# Editing a nanobody against a Bacillaceae thioesterase

The target is a thioesterase from Bacillaceae, possibly one domain of the protein.

Target sequence: METIFTLQTQKEDIDSLGHVNNCRYVKFLEDARVNWYEKCGLSLNDFQEMDIGTVVLKMEVLYLKEATLGDHLKVITRPEFLGNTSFVFKQDIYNQFDEHITDAKVTMVMFDTLLRKSIKVIDQFAQYFK

Starting nanobody, numbered sequentially rather than by an antibody scheme: QVQLQESGGGLVQAGGSLRLSCAASGTTFEIYSMGWYRQAPGKEREFVATIFRKGRAVYADSVKGRFTISRDNAKNTVYLQMNSLKPEDTAVYYCAVQSLEDPTAQYWGQGTQVTVSS

The predicted pose of the binder on its target:
Amino acid sequence: METIFTLQTQKEDIDSLGHVNNCRYVKFLEDARVNWYEKCGLSLNDFQEMDIGTVVLKMEVLYLKEATLGDHLKVITRPEFLGNTSFVFKQDIYNQFDEHITDAKVTMVMFDTLLRKSIKVIDQFAQYFK
Amino acid sequence: QVQLQESGGGLVQAGGSLRLSCAASGTTFEIYSMGWYRQAPGKEREFVATIFRKGRAVYADSVKGRFTISRDNAKNTVYLQMNSLKPEDTAVYYCAVQSLEDPTAQYWGQGTQVTVSS
């Protein structure tokens, strides 16, 4: 399942040079992953009630082009690879001109917060990896 | 060695109901989750429903609102109440469990046939 998460850059995203701060791109990628989980039917509250979560094991990010205030960004999130306790997203950010802003691969681990153990990727997510 | 015994399968007309049961025996380990999966001829096995140790249940989109999973911890038994059955629900239904000791692995039953006629 591929999802599209849209946002418009705000003043708090912008550094003193008038460009989006590079840490904000990581936040945009995170928000898009939360949206992907919600499209699977699991809110952050559902994660808390189940005592499960995801943690980032590895993030590879290419900053291809700058974004500025008022840009309309699309964050595309798609399943890339399924392991036993880990899974990988491919995430890409495009601006309103369809220019490639950010290229990312994000490796997640499924985790039980009470047991403090990695667990098998839940079927709500695993079913979308081929 | 864990043994899983499914029961309750059979033939039912569309719109009907069935209740599947699965009992886990032969082990002293604690169960992390119990669930149901199904496999139709020529298709890959698919997730149906899972119930976690705290009682939270999760469902595949294709069965949400029609199927209800529950568990009886005293009997180490999981149930699947299947209502409003459709011919597309025809499959072999498998019970699966994850142990608390190793929640990265699953144990599988042998399956029970459910056939829904039109």

All structures and all gains or losses in binding described here are computed predictions, and none has been checked by experiment.

## The CDR3 and CDR2 loops

Problem: What happens when the nanobody's CDR3 receives L100A and P103E?

Solution: The mutant comes out behind the starting design in the prediction. In the parent sequence, L100 rests against target L115, while P103 lies on target I119 and shares a backbone hydrogen bond with target K120. A shorter side chain and a charged one may both suit this nonpolar patch poorly, but the mutant has no reliable pose to show it.

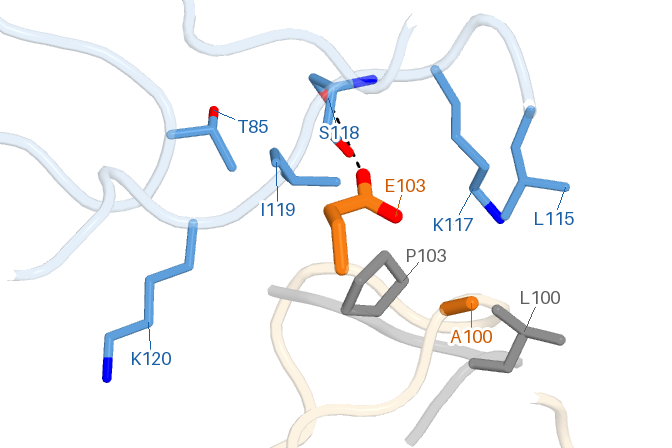
L100A and P103E near target L115, I119 and K120, with old side chains in gray, new ones in orange and target residues in blue. The close-ups each come from a single predicted structure, whose polar contacts are dashed; the text counts only contacts that most of the models share.

Problem: How does a mutant with T50R and R56M in CDR2 and T104A in CDR3 compare?

Solution: The prediction puts it behind. In the parent sequence, T50 only grazes target D123, R56 lies against target M50 and forms a salt bridge with D46, and T104 touches target T85 while hydrogen bonding to N84 through the backbone. Methionine cannot keep the salt bridge, which is one plausible cost. The new pose is uncertain, and no edit can be singled out.

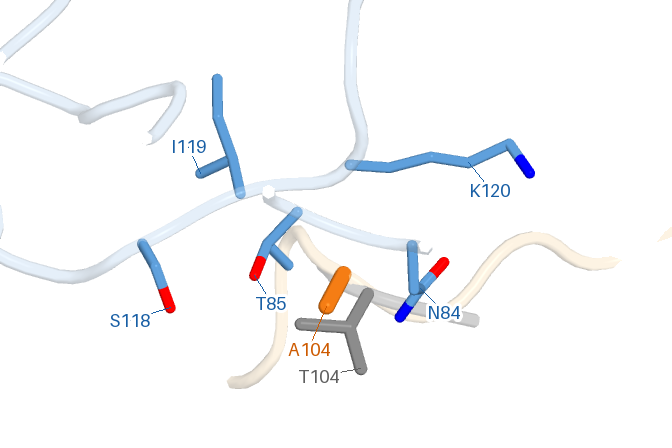
T104A beside target N84 and T85.

Problem: What does the single CDR2 edit F52Y do?

Solution: It comes out ahead in the prediction and becomes the parent sequence. Like phenylalanine, the tyrosine packs against target M50 and I122, but its hydroxyl allows a new hydrogen bond to the backbone of target D123. Nanobody R53 also gains a salt bridge with target D51. The benefit probably comes from adding polar contacts while preserving the ring's fit.

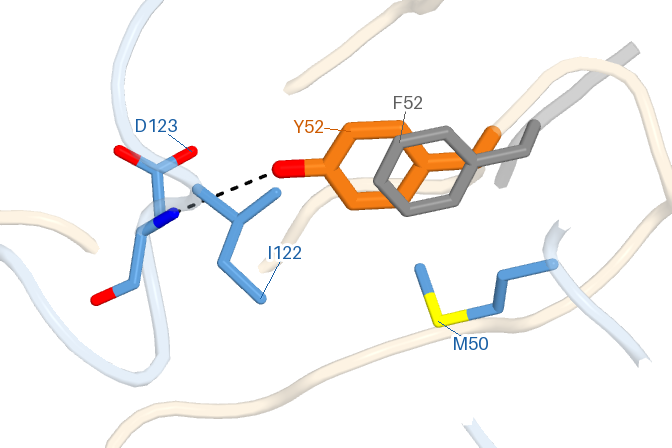
F52Y among target M50, I122 and D123.

## CDR1 and its neighbouring loops

Problem: With Y52 in place, how do Y32F in CDR1 and T104S in CDR3 fare?

Solution: This mutant falls far behind in the prediction. Nanobody Y32 hydrogen bonds to target D112 and packs against D112, L115 and I119. Phenylalanine lacks the hydroxyl for that bond, and serine lacks the methyl group that may help T104 rest on target T85. Either small deletion could matter, and no dependable pose emerges to distinguish them.

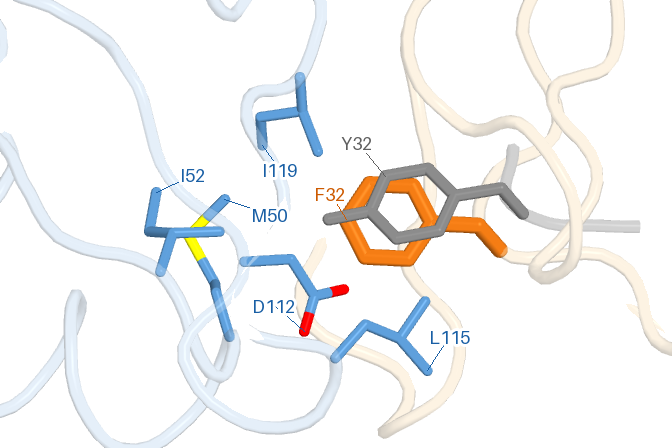
Y32F near target D112, L115 and I119.

Problem: What follows from editing all three loops with Y32M, R53N and Q106Y?

Solution: Predicted binding drops far behind that of the parent sequence. Methionine cannot reproduce the hydrogen bond from Y32 to target D112, and neutral asparagine cannot form the salt bridges that R53 makes with target D51 and D112. Q106, which lies against target K120, becomes bulkier. Weaker pairing with the acidic residues is a reasonable guess, though the mutant cannot be placed with confidence.

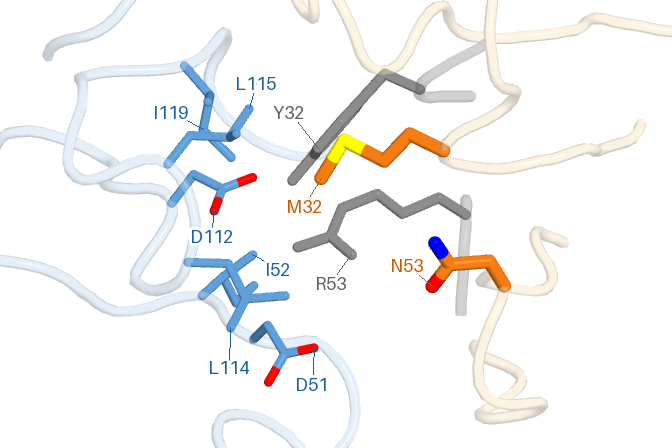
Y32M and R53N near target D51, D112 and L115.

Problem: Where does the combination of T50A, Y59T and T104Q land?

Solution: It lands far behind in the prediction. In the current parent sequence, T50 hydrogen bonds to target D123, which an alanine side chain cannot do. Y59 merely brushes target Q127, and T104 sits by target N84 and T85, where a longer glutamine might fit poorly. With no trustworthy pose, these explanations remain tentative.

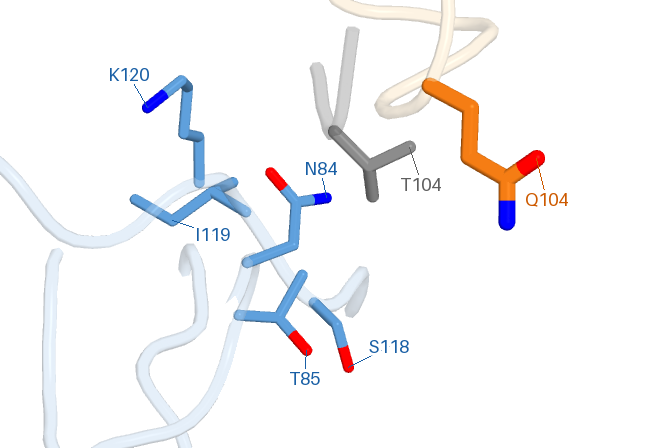
T104Q beside target N84 and T85, with the mutant laid onto the parent sequence's pose.

## Side chains facing the target's acidic residues

Problem: Does it matter if K54R exchanges one positive residue for another in CDR2?

Solution: The prediction is about level, so the parent sequence keeps K54. Lysine packs against target M50 and forms a salt bridge with D51. Arginine retains the bridge and packs against D51 instead, apparently an even trade.

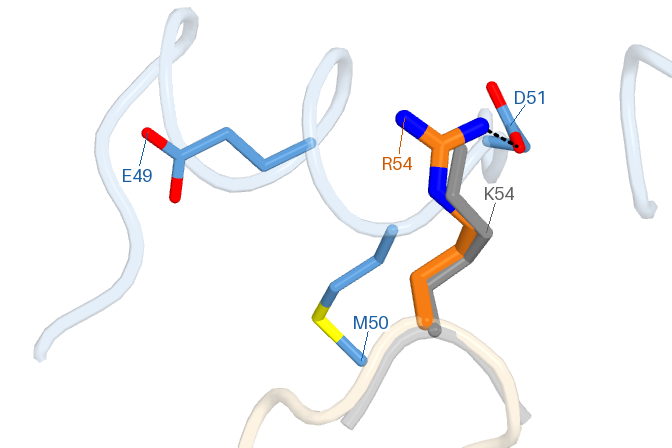
K54R next to target E49, M50 and D51.

Problem: What is the result of pairing Y32K in CDR1 with K54Y in CDR2?

Solution: The pair comes out far behind in the prediction. The nanobody gives up the ring that covers target D112, L115 and I119, along with the positive charge at 54 that pairs with target D51. The new side chains have no well-defined modelled placement, so the result speaks only to this combination in this parent sequence.

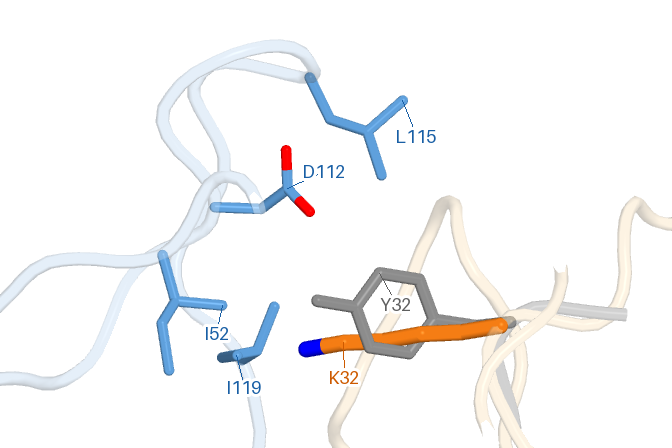
Y32K near target D112, L115 and I119, with the mutant overlaid on the parent sequence's pose.

Problem: How do the nonpolar replacements Y32F, Y52I and P103L perform together?

Solution: The prediction leaves them far behind. The first two remove the hydroxyls that can bond to target D112 and the backbone of target D123. The third replaces a rigid proline lying on target I119 and may loosen CDR3. No convincing pose results, which suggests that nonpolar bulk alone cannot substitute for these features.

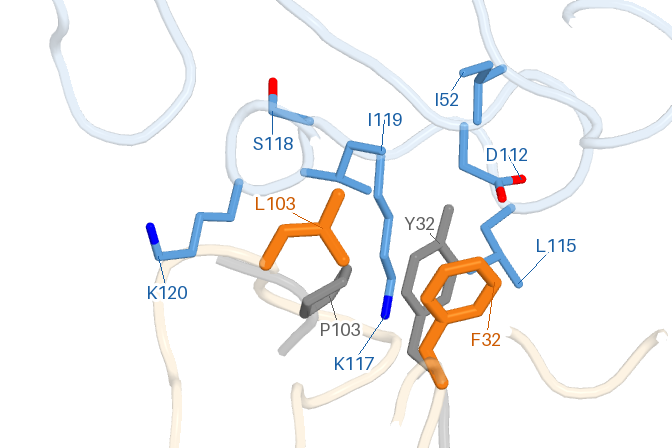
Y32F and P103L near target D112, I119 and K120, superimposed on the parent sequence's pose.

Problem: What do R53F and V58S do within CDR2?

Solution: They put the mutant far behind in the prediction. Phenylalanine has no charge to offer target D51 and D112, the salt bridge partners of R53, and serine offers less surface than valine for packing against target Q124. Both losses could contribute, but the mutant's binding geometry is unresolved.

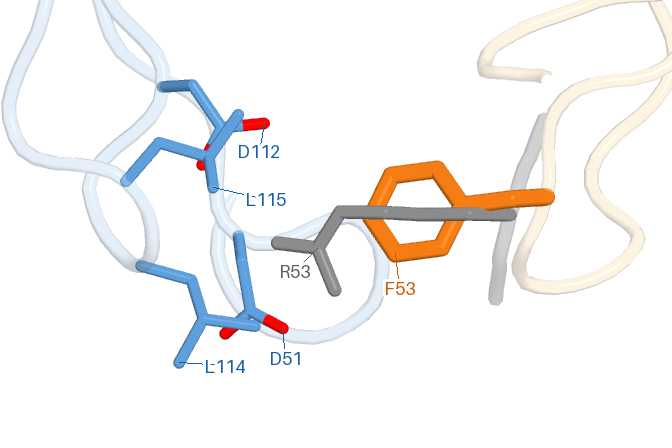
R53F near target D51, D112 and L114.

Problem: What happens when Y32K is combined with R56K?

Solution: This mutant comes out ahead in the prediction, and both edits enter the parent sequence. K32 gives up tyrosine's packing on target L115 and I119, but forms a salt bridge with D112 and a hydrogen bond to the backbone of M50. K56 preserves what arginine does: a salt bridge with target D46, a hydrogen bond to the backbone of G41, and packing on D46 and M50.

The pose also shifts. Nanobody K54 now lies against target E49, while nanobody Y59 and D61 make backbone hydrogen bonds with target Q124 and Q127, respectively. Nanobody F47 leaves target Q127, T50 loses its bond to target D123, and Y52 leaves target I122. The gain may reflect this whole rearrangement. Since Y32K also appears in a mutant that trails badly, its value seems to depend on the accompanying edits.

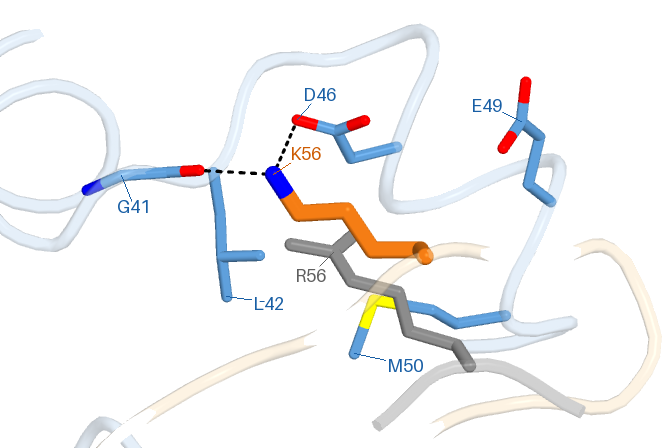
R56K beside target G41, D46 and M50.

## CDR2 along the target's helices

Problem: On the parent sequence carrying K32, Y52 and K56, how do Y52G and Y59R fare?

Solution: The mutant ends up far behind in the prediction. Glycine removes the ring that rests on target M50 and may make the loop more flexible. Y59 bonds to target Q124 through the backbone, which arginine could in principle preserve. The missing ring is therefore a likely suspect, although no reliable pose confirms it.

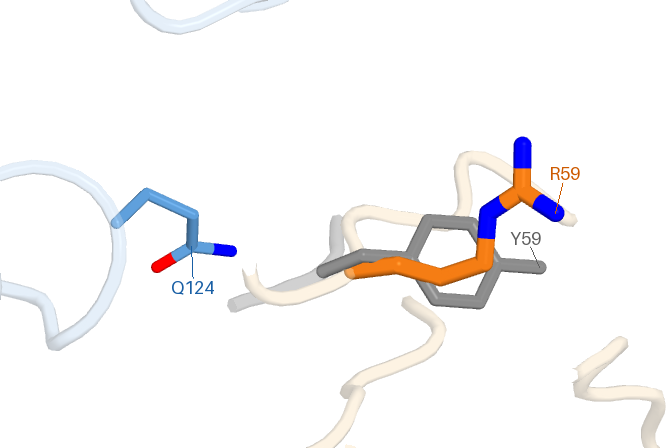
Y59R near target Q124.

Problem: What comes of Y52L, R53H and K56R together?

Solution: Far behind is where the prediction places them. Leucine replaces the flat ring against target M50, and histidine, usually uncharged, is a poor substitute in the salt bridge from R53 to target D51. Arginine at 56 makes the same contacts as lysine in an earlier design, so the other edits look more suspect. The pose is too uncertain to settle this.

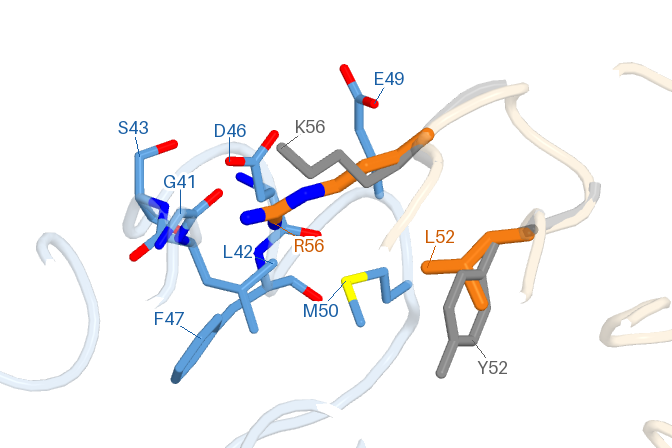
Y52L and K56R near target G41, D46 and M50, with the mutant laid onto the parent sequence's pose.

Problem: Does A57G change the picture?

Solution: The mutant roughly ties in the prediction, and A57 stays. Neither alanine nor glycine makes lasting contact with the target here, which fits the lack of effect.

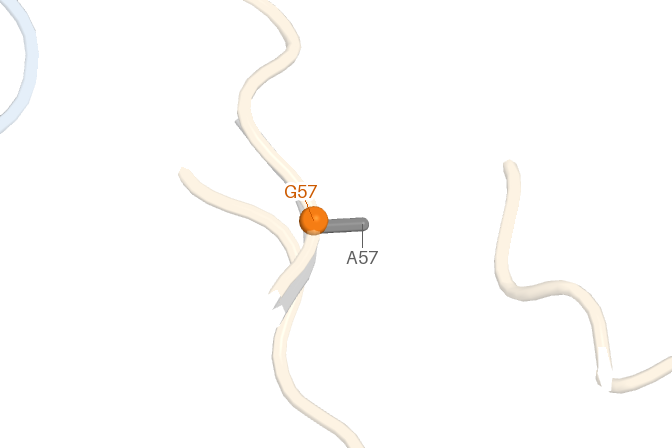
A57G, with no target residue close enough to be drawn.

Problem: What does V58Y do on its own?

Solution: This single edit sends the mutant far behind in the prediction. Valine fits against target Q124, and tyrosine's long, rigid ring may be too large for that space. Crowding is only an inference, because the mutant settles into no clear pose.

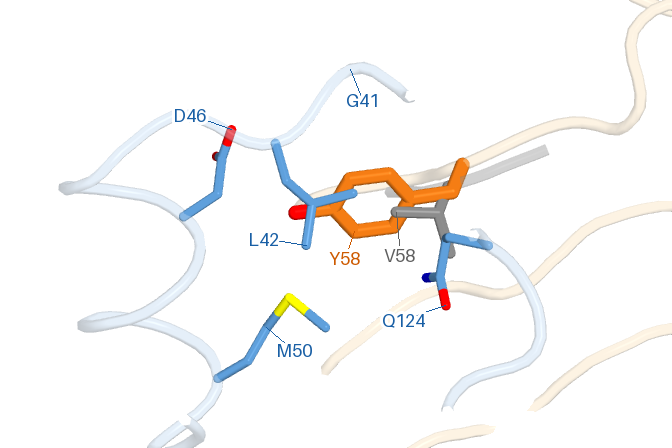
V58Y near target L42, M50 and Q124.

Problem: How do K54Y and V58L in CDR2 fare alongside Q106D in CDR3?

Solution: The mutant comes out ahead in the prediction, and all three edits are kept. Y54 retains lysine's packing on target E49, adds packing on M50 and hydrogen bonds to D46. L58 still touches target Q124 and now reaches the nonpolar L42. Position 106 has no stable target contact before or after.

In exchange, nanobody R53 loses its salt bridge with target D51, K56 its packing on target M50, and Y59 its bond to target Q124. The new contacts at 54 and 58 plausibly outweigh these losses, but no edit is isolated. K54Y and Y32K now coexist despite their earlier poor showing, perhaps because of the shifted pose or the other edits.

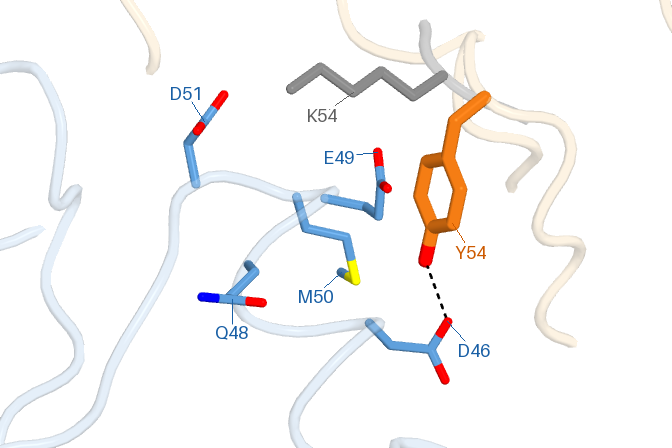
K54Y among target D46, E49 and M50.

## What the target wants from a binder

The best design overall carries Y32K, F52Y, K54Y, R56K, V58L and Q106D. It comes out far ahead of the start in the prediction, with moderate confidence in its modelled interface.

Final sequence: QVQLQESGGGLVQAGGSLRLSCAASGTTFEIKSMGWYRQAPGKEREFVATIYRYGKALYADSVKGRFTISRDNAKNTVYLQMNSLKPEDTAVYYCAVQSLEDPTADYWGQGTQVTVSS

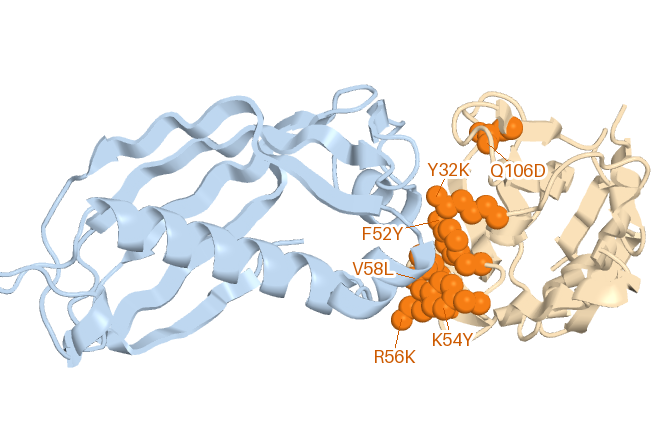
The final complex, with the target in pale blue, the nanobody in pale orange and side chains that differ from the start as orange spheres.

The predictions favor a binder that pairs with the target's acidic residues while covering its M50. Nanobody K32 and K56 supply positive charges for target D112 and D46. Tyrosines at 52 and 54 lie against target M50, with Y54 also bonding to D46. Position 58 suits a moderate aliphatic side chain, such as leucine spanning target L42 and Q124.

Unedited residues complete the modelled interface. Nanobody Y37 and F47 meet target D123, while Y59 and D61 bond to target Q127, with D61 also engaging Y128. In CDR3, D102 pairs with target K117, and P103 rests on target D112, L115 and I119.

The clearest thing to avoid is tyrosine at 58. Mutants that remove the ring at 52, put a nonpolar residue at 32, or replace R53, P103 or T104 also trail in the predictions, though always with other edits present. Above all, the predictions favor judging edits in combination, since the same side chain can appear in both a trailing mutant and a leading one.